The target is arsenate reductase from Campylobacterota: MIKVYGIKNCGSVKKALHFLEEHKIQYEFIDFKKTPPSQEELELWLKTIPLTTLCNHKGTTYKKLGLKDKNLSQEEIKDYLLKEPTLIKRPVISTPNETIVGFDLEKYEKMQW

The starting binder is an antibody Fv: VH: QVQLQESGPGLVKPSETLSLTCTVSGFSDSSYSQHWVRQAPGKGLEWLGVIFSGDITDYNTPFTSRLTISVDTSKNQFSLKLSSVTAADTAVYYCARYERYGLAHWGQGTLVTVSS VL: EIVLTQSPDFQSVTPKEKVTITCRASQSVSKILHWYQQKPDQSPKLLIKHASTLESGIPSRFSGSGSGTDFTLTINSLEAEDAATYYCQQWIIVLLTFGQGTKLEIK

Folding the sequences together gives this model.
């Protein structure tokens, strides 16, 4: 089962869902605001996704918390992602073959779903 | 085997809310996208919006302030509400369901007339 | 927003003729372009999907071609029952759009 993690009112999430429906790829949507990722899930994603890629540096939450200026360790950043899931770049899509972050039409077209 | 059926009032007064329900049966998929499309008399097809599994909605630009699409999953019923209607909203309203590459399943459509 | 422009808007046709309808997208939609047939007082019916794949149950006289911005629907030997309005549709990104329609009438 493909899992799509994100928030409901996110343009990149909507773009991903449009692609999946256009190609009739079955998925389960997991709302970060209702079901934050577990530490186990985060660590699984980080096996293949760099922490700097997973963190939404351009988002409002990142700016509001002033994270750029705090000189955080990697463990402190992970802790923030668990506490504030809106820091996580959206969507996170978990497939049997790989985990990807964000919407990238060229990547999506080449993936084995 | 897949069936979609629109229902709701055929007459709505100007400035009020148009409200329709689409009942869907014969589906077994764990995920879906459920669409609303309308057609003014003698005019072309106009996409209104979609609701995905997980209650994610997306609306065509002219309708973002007036349109609400929702679902009651216990009844497989999808609702359309269009507020502040005018005569320009008179149309046949269809619900439709996406399959791989396209809107493969359509309801029969229901005419809604906006008139005093 | 991706605008789909069909040509012609209207065409009067004779049975047995070959009919060609075009759909032009304002930006590339790859092969994410689908065709519908709508007869009077009926719901649209999916005809061709993914530019060129016939939907199950559609007669082989219908065919589609194209990619990117330029697409064609062809009816190789028109039947009287093919009198209808034809629409193209895309959903490659956020907004789903239809072409304005092409009405075919039998002479």
């Amino acid at each position: 089962m493909i899992k799509v993690y994100g928030i409901k009112n996110c343009g990149s999430v909507k773009k991903a869902l449009h692609f999946l429906e256009e190609h009739k790829i079955q998925y389960e949507f997991i709302d970060f605001k209702k079901t934050p990722p577990s530490q186990e899930e985060l660590e699984l994603w980080l096996k293949t996704i760099p922490l700097t890629t997973l963190c939404n540096h351009k988002g409002t939450t990142y700016k509001k918390l002033g994270l750029k200026d705090k000189n955080l360790s990697q463990e402190e950043i992970k802790d923030y992602l668990l506490k504030e899931p809106t820091l996580i770049k959206r969507p996170v899509i978990s497939t049997p073959n790989e985990t990807i972050v964000g919407f990238d039409l060229e990547k999506y077209e080449k993936m084995q779903w | 085997q897949v069936q979609l059926q629109e229902s709701g009032p055929g007459l709505v007064k100007p400035s009020e809310t148009l409200s329709l329900t689409c009942t869907v049966s014969g589906f077994s998929d764990s995920s879906y996208s459920q669409h609303w499309v309308r057609q003014a008399p003698g005019k072309g097809l106009e996409w209104l919006g979609v609701i995905f599994s997980g209650d994610i909605t997306d609306y065509n630009t002219p309708f973002t302030s007036r349109l609400t699409i929702s679902v009651d999953t216990s009844k497989n019923q999808f609702s359309l509400k269009l507020s502040s209607v005018t005569a320009a909203d008179t149309a046949v309203y269809y619900c439709a369901r996406y399959e791989r590459y396209g809107l493969a399943h359509w309801g029969q459509g229901t005419l809604v007339t906006v008139s005093s | 927003e991706i605008v789909l422009t069909q040509s012609p808007d209207f065409q009067s046709v004779t049975p047995k003729e070959k009919v060609t309808i075009t759909c032009r997208a304002s930006q590339s939609v790859s092969k994410i372009l689908h065709w519908y047939q709508q007869k009077p007082d009926q719901s649209p019916k999916l005809l061709i999907k993914h530019a060129s794949t016939l939907e199950s149950g559609i007669p082989s006289r219908f065919s589609g071609s194209g990619s990117g911005t330029d697409f064609t629907l062809t009816i190789n030997s028109l039947e009287a029952e093919d009198a209808a309005t034809y629409y193209c549709q895309q959903w490659i990104i956020v907004l789903l759009t239809f072409g304005q329609g092409t009405k075919l009438e039998i002479k």

The site centres on a target helix carrying Lys14, Leu17, His18, Glu21, Glu22 and His23. It continues through the loop from Lys24 to Tyr27, with Lys8, Phe29, Leu105 and Glu109 nearby. Binder residues are marked HC (heavy chain) or LC (light chain) and numbered sequentially along each chain; unmarked residues are the target's. All structures and outcomes here are computed, not measured, with each effect resting on a model's assessment of the predicted interface.

## Round 1: HC Ile56

Q: What does tyrosine in place of HC Ile56, in CDR-H2, do?

A: The variant is predicted to bind far more weakly than the start, which remains the baseline. Isoleucine nestles against Lys8, Lys14, Leu17 and Phe29, whereas the tyrosine variant cannot be placed reliably on the target. The ring may be too bulky for this patch.

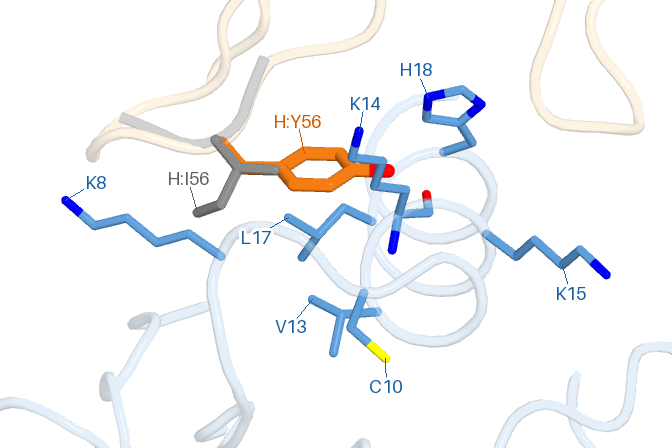
Tyrosine (orange) in place of HC Ile56 (gray), overlaid on the earlier pose, with target residues including Lys8, Lys14 and Leu17 in blue. These views use one predicted model apiece and draw its polar contacts as dashes; the discussion ignores those that don't recur across predictions.

## Round 2: HC Val50

Q: How about asparagine in place of HC Val50, also in CDR-H2?

A: This swap is computed to be highly unfavorable. Valine has no consistent target contact, and asparagine yields no dependable complex, so contacts do not explain the loss.

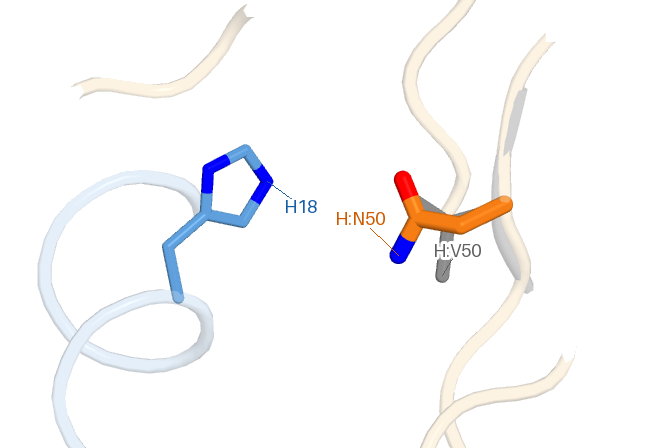
Asparagine in place of HC Val50, overlaid on the earlier pose near target His18.

## Round 3: LC His34

Q: What follows from arginine in place of LC His34, in CDR-L1?

A: The variant is expected to be a stronger binder and becomes the baseline. Histidine's hydrogen bond to Glu22 gives way to a salt bridge, suggesting that a long, positive side chain suits this carboxylate. Elsewhere, HC Asp55 pairs with Lys8 and HC Ser53 meets Tyr27, although CDR-H3 loses its packing against His23 and a backbone hydrogen bond to Glu22.

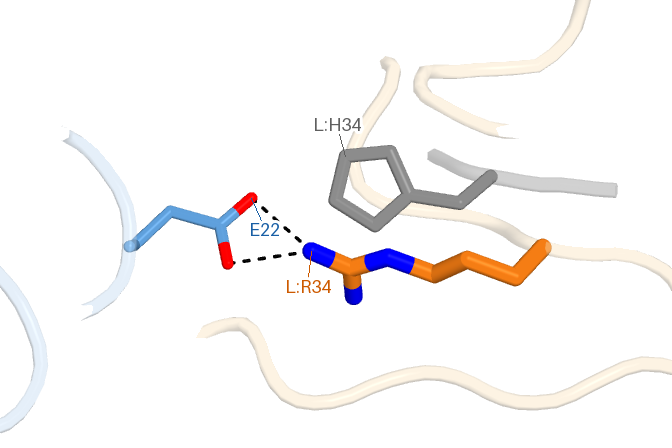
Arginine in place of LC His34, with target Glu22.

## Round 4: HC Ser31

Q: How does tyrosine in place of HC Ser31, in CDR-H1, fare?

A: It is computed to be very unfavorable. The serine hydrogen-bonds to Gln26 and the backbone of Tyr27, and with tyrosine no convincing binding mode emerges. Such a close approach to the target loop probably needs a small residue.

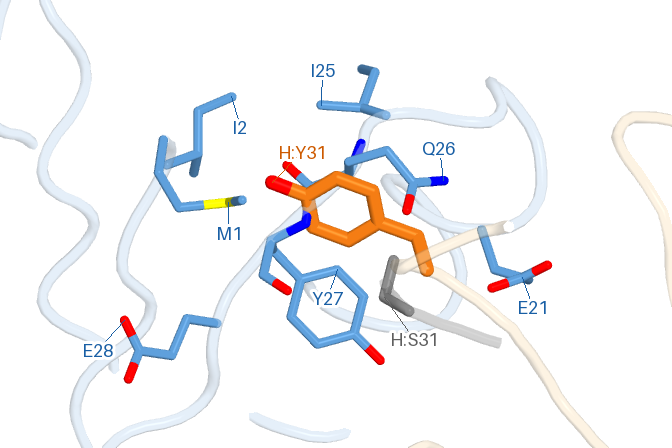
Tyrosine in place of HC Ser31, overlaid on the earlier pose near target Gln26 and Tyr27.

## Round 5: LC Arg34

Q: What happens with leucine in place of LC Arg34?

A: A much weaker binder than the baseline is expected. Leucine cannot form the salt bridge to Glu22, and the antibody's placement becomes uncertain. Together with round 3, this suggests that Glu22 needs a polar partner, preferably a charged one.

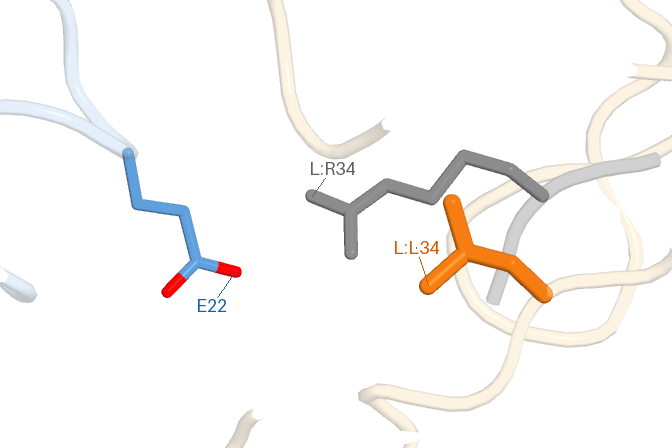
Leucine in place of LC Arg34, with target Glu22.

## Round 6: LC Ile32

Q: And tyrosine in place of LC Ile32, nearby in CDR-L1?

A: This design is predicted to bind more tightly and takes over as the baseline. Isoleucine rests only against Glu22. Tyrosine keeps that contact, adds His23 and hydrogen-bonds to Glu109, so both ring and hydroxyl appear useful. CDR-H3 also regains the contacts it lost in round 3.

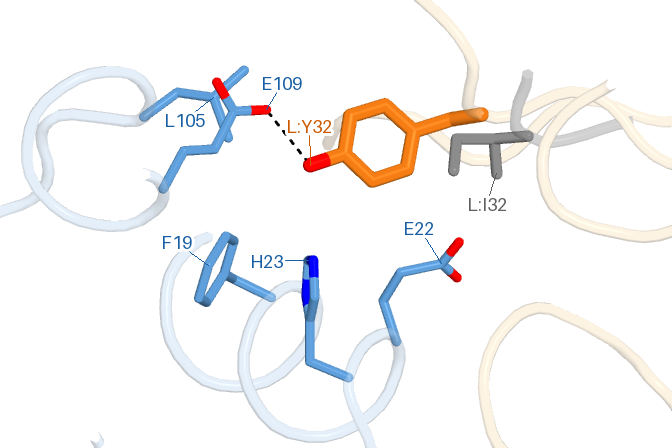
Tyrosine in place of LC Ile32, with target Glu22, His23 and Glu109.

## Round 7: HC Thr57

Q: What is the effect of aspartate in place of HC Thr57, in CDR-H2?

A: The variant is predicted to bind more weakly, so threonine stays. Either residue hydrogen-bonds to Lys14 through its own backbone, and the added charge finds no salt bridge. The unchanged contacts leave the decline unexplained.

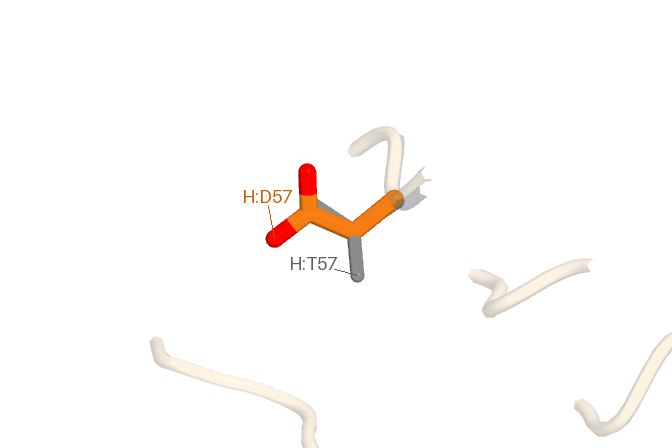
Aspartate in place of HC Thr57, with no target residue close enough to draw.

## Round 8: HC Ser31

Q: What does tryptophan in place of HC Ser31 do?

A: It is expected to make a far weaker binder. Tryptophan still leans on Tyr27 but gives up serine's hydrogen bonds, and neighbouring HC Asp29 loses its salt bridge to Lys24. The large ring seems to pry CDR-H1 from the target loop.

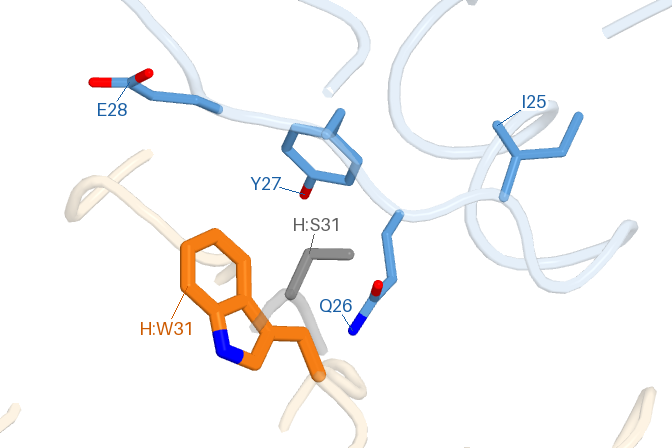
Tryptophan in place of HC Ser31, with target Ile25 through Glu28.

## Round 9: HC Ser31

Q: How does aspartate in place of HC Ser31 compare with the baseline?

A: The swap is computed to be strongly unfavorable, and no trustworthy arrangement replaces serine's contacts with Gln26 and Tyr27. Polarity alone seems insufficient: aspartate is larger, charged, and lacks a hydroxyl to donate a hydrogen bond.

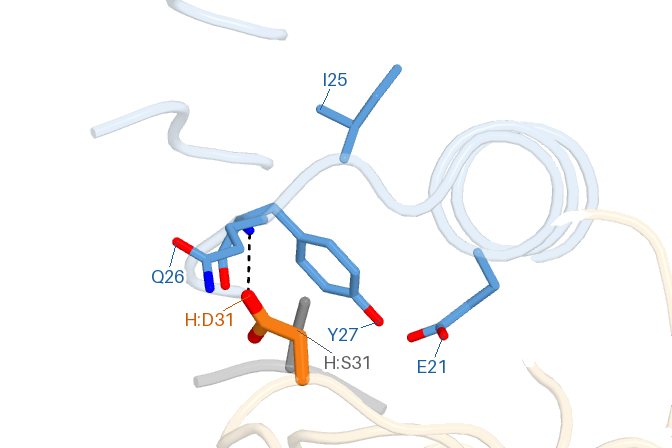
Aspartate in place of HC Ser31, with target Glu21, Gln26 and Tyr27.

## Round 10: LC Trp91

Q: What comes of glycine in place of LC Trp91, in CDR-L3?

A: The design is predicted to bind far more tightly and is the new baseline. Tryptophan lies against His18 and makes a backbone hydrogen bond to it, while glycine only grazes Glu22. However, HC His35 now hydrogen-bonds to Glu21, and HC Asp58 to His18. Removing the bulky ring may let the heavy chain settle against the helix, outweighing losses such as the backbone hydrogen bond from HC Ser33 to Glu21.

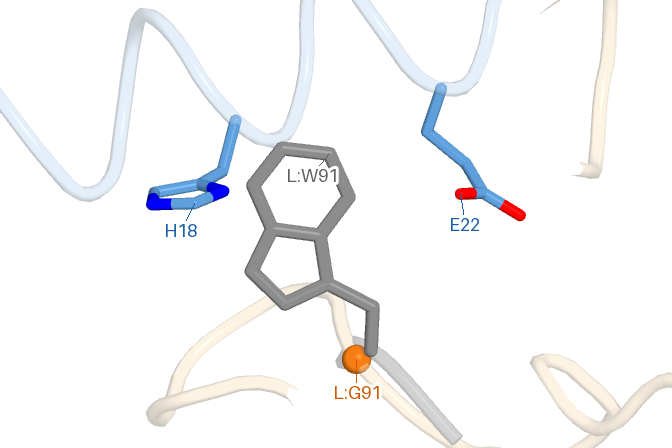
Glycine in place of LC Trp91, with target His18 and Glu22.

## Round 11: LC Ile92

Q: What about leucine in place of LC Ile92, next along CDR-L3?

A: The swap is computed to be roughly neutral, and the baseline keeps isoleucine. Contact moves from Phe19 and Glu22 to Leu105, apparently an even trade between similar hydrophobic side chains.

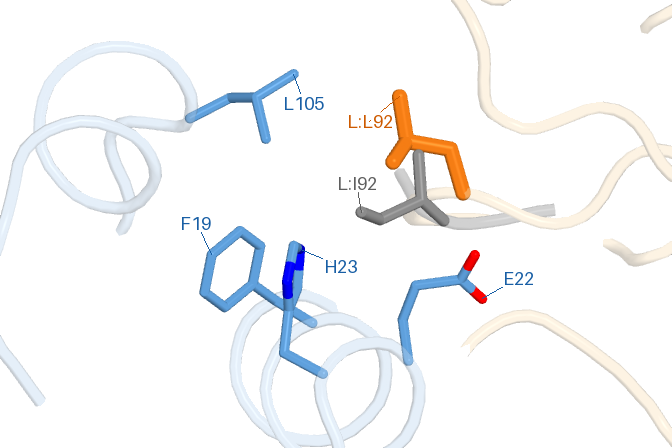
Leucine in place of LC Ile92, with target Phe19, Glu22 and Leu105.

## Round 12: HC Ser31

Q: How does the design respond to leucine in place of HC Ser31?

A: It is predicted to bind much more weakly. Leucine touches Gln26 and Tyr27 but makes none of serine's hydrogen bonds, and HC Ser30 also loses a hydrogen bond to Gln26. Nonpolar packing appears a poor substitute for this network.

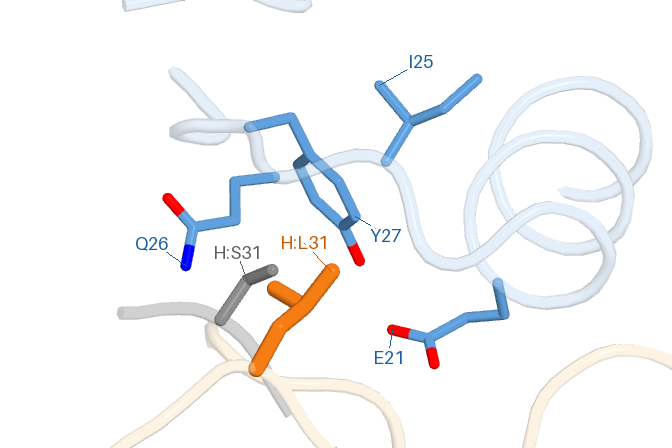
Leucine in place of HC Ser31, with target Gln26 and Tyr27.

## Round 13: HC Ile56

Q: What results from tryptophan in place of HC Ile56?

A: This variant is expected to be a much weaker binder. Both side chains contact Lys8, Leu17 and Phe29, but with tryptophan the antibody sits differently on the target. As with tyrosine, the ring may not fit the space that isoleucine fills.

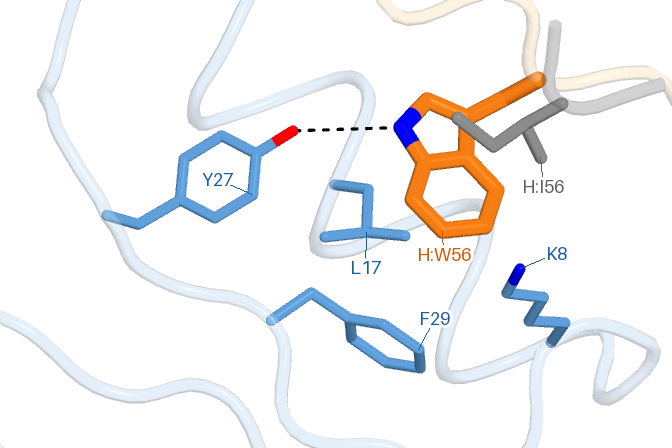
Tryptophan in place of HC Ile56, with the earlier binder overlaid on the variant's pose near target Lys8, Leu17 and Phe29.

## Round 14: HC Val50

Q: What does histidine in place of HC Val50 bring?

A: The change is computed to be very unfavorable. In this baseline valine just brushes His18 and Glu21, and histidine holds no lasting contact. The antibody shifts, with HC Ser53 replacing HC Ser33 as a hydrogen-bond partner of Glu21. Since asparagine also fares badly, a compact nonpolar residue may be needed to support the surrounding loops.

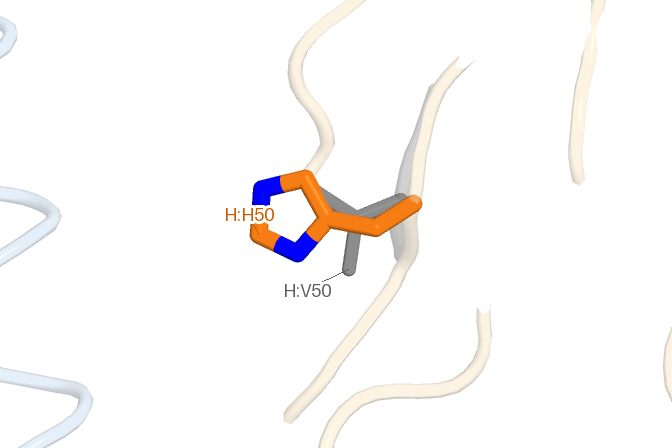
Histidine in place of HC Val50, with the earlier binder overlaid on the variant's pose and no target residue close enough to draw.

## Round 15: LC Tyr32

Q: What happens with leucine in place of LC Tyr32?

A: The variant is predicted to bind far more weakly than the baseline. Tyrosine lies against Glu22, His23 and Glu109 and hydrogen-bonds to His23 and Glu109, whereas leucine leaves the complex poorly defined. Like the original isoleucine, it lacks the ring and hydroxyl that seem to span this surface.

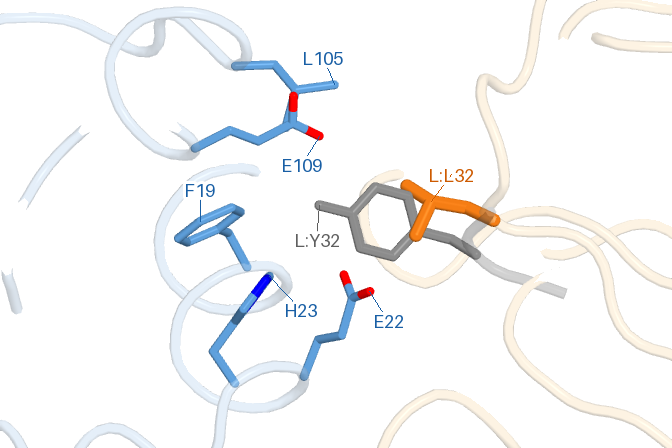
Leucine in place of LC Tyr32, with target Glu22, His23 and Glu109.

## What the predictions favor

The best design of the series is the round 10 baseline: VH: QVQLQESGPGLVKPSETLSLTCTVSGFSDSSYSQHWVRQAPGKGLEWLGVIFSGDITDYNTPFTSRLTISVDTSKNQFSLKLSSVTAADTAVYYCARYERYGLAHWGQGTLVTVSS VL: EIVLTQSPDFQSVTPKEKVTITCRASQSVSKYLRWYQQKPDQSPKLLIKHASTLESGIPSRFSGSGSGTDFTLTINSLEAEDAATYYCQQGIIVLLTFGQGTKLEIK

It carries arginine in place of LC His34, tyrosine in place of LC Ile32 and glycine in place of LC Trp91. Its interface is modelled with confidence, and it is expected to be a far stronger binder than the start.

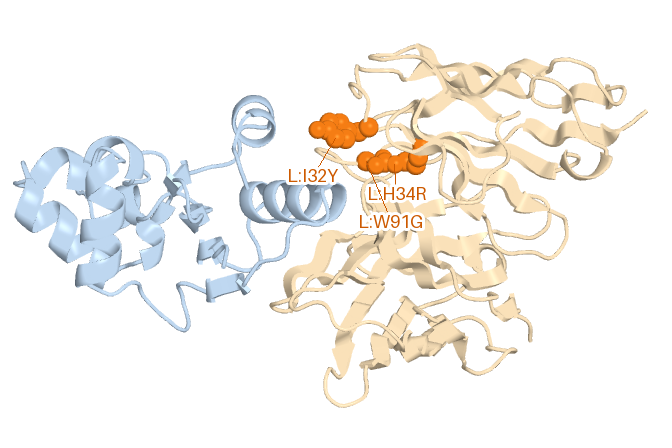
The whole final complex, with the target pale blue, the binder pale orange and the side chains that differ from the start as orange spheres.

On the light chain, the predictions favor a positive partner for Glu22 at LC 34, an aromatic hydrogen-bond donor reaching His23 and Glu109 at LC 32, and minimal bulk at LC 91. LC 92 accepts either isoleucine or leucine.

On the heavy chain, they favor serine at HC 31 against Gln26 and Tyr27, a branched aliphatic residue at HC 56 against Leu17 and Phe29, and valine at HC 50. The aromatic HC Phe52, HC Tyr98 and HC Tyr101 also line the helix, though no swap tests them.

The predictions argue against anything larger than serine at HC 31, aromatic rings at HC 56, polar residues at HC 50, aspartate at HC 57, and aliphatic side chains at LC 32 or LC 34, where the target's glutamates appear to want polar partners.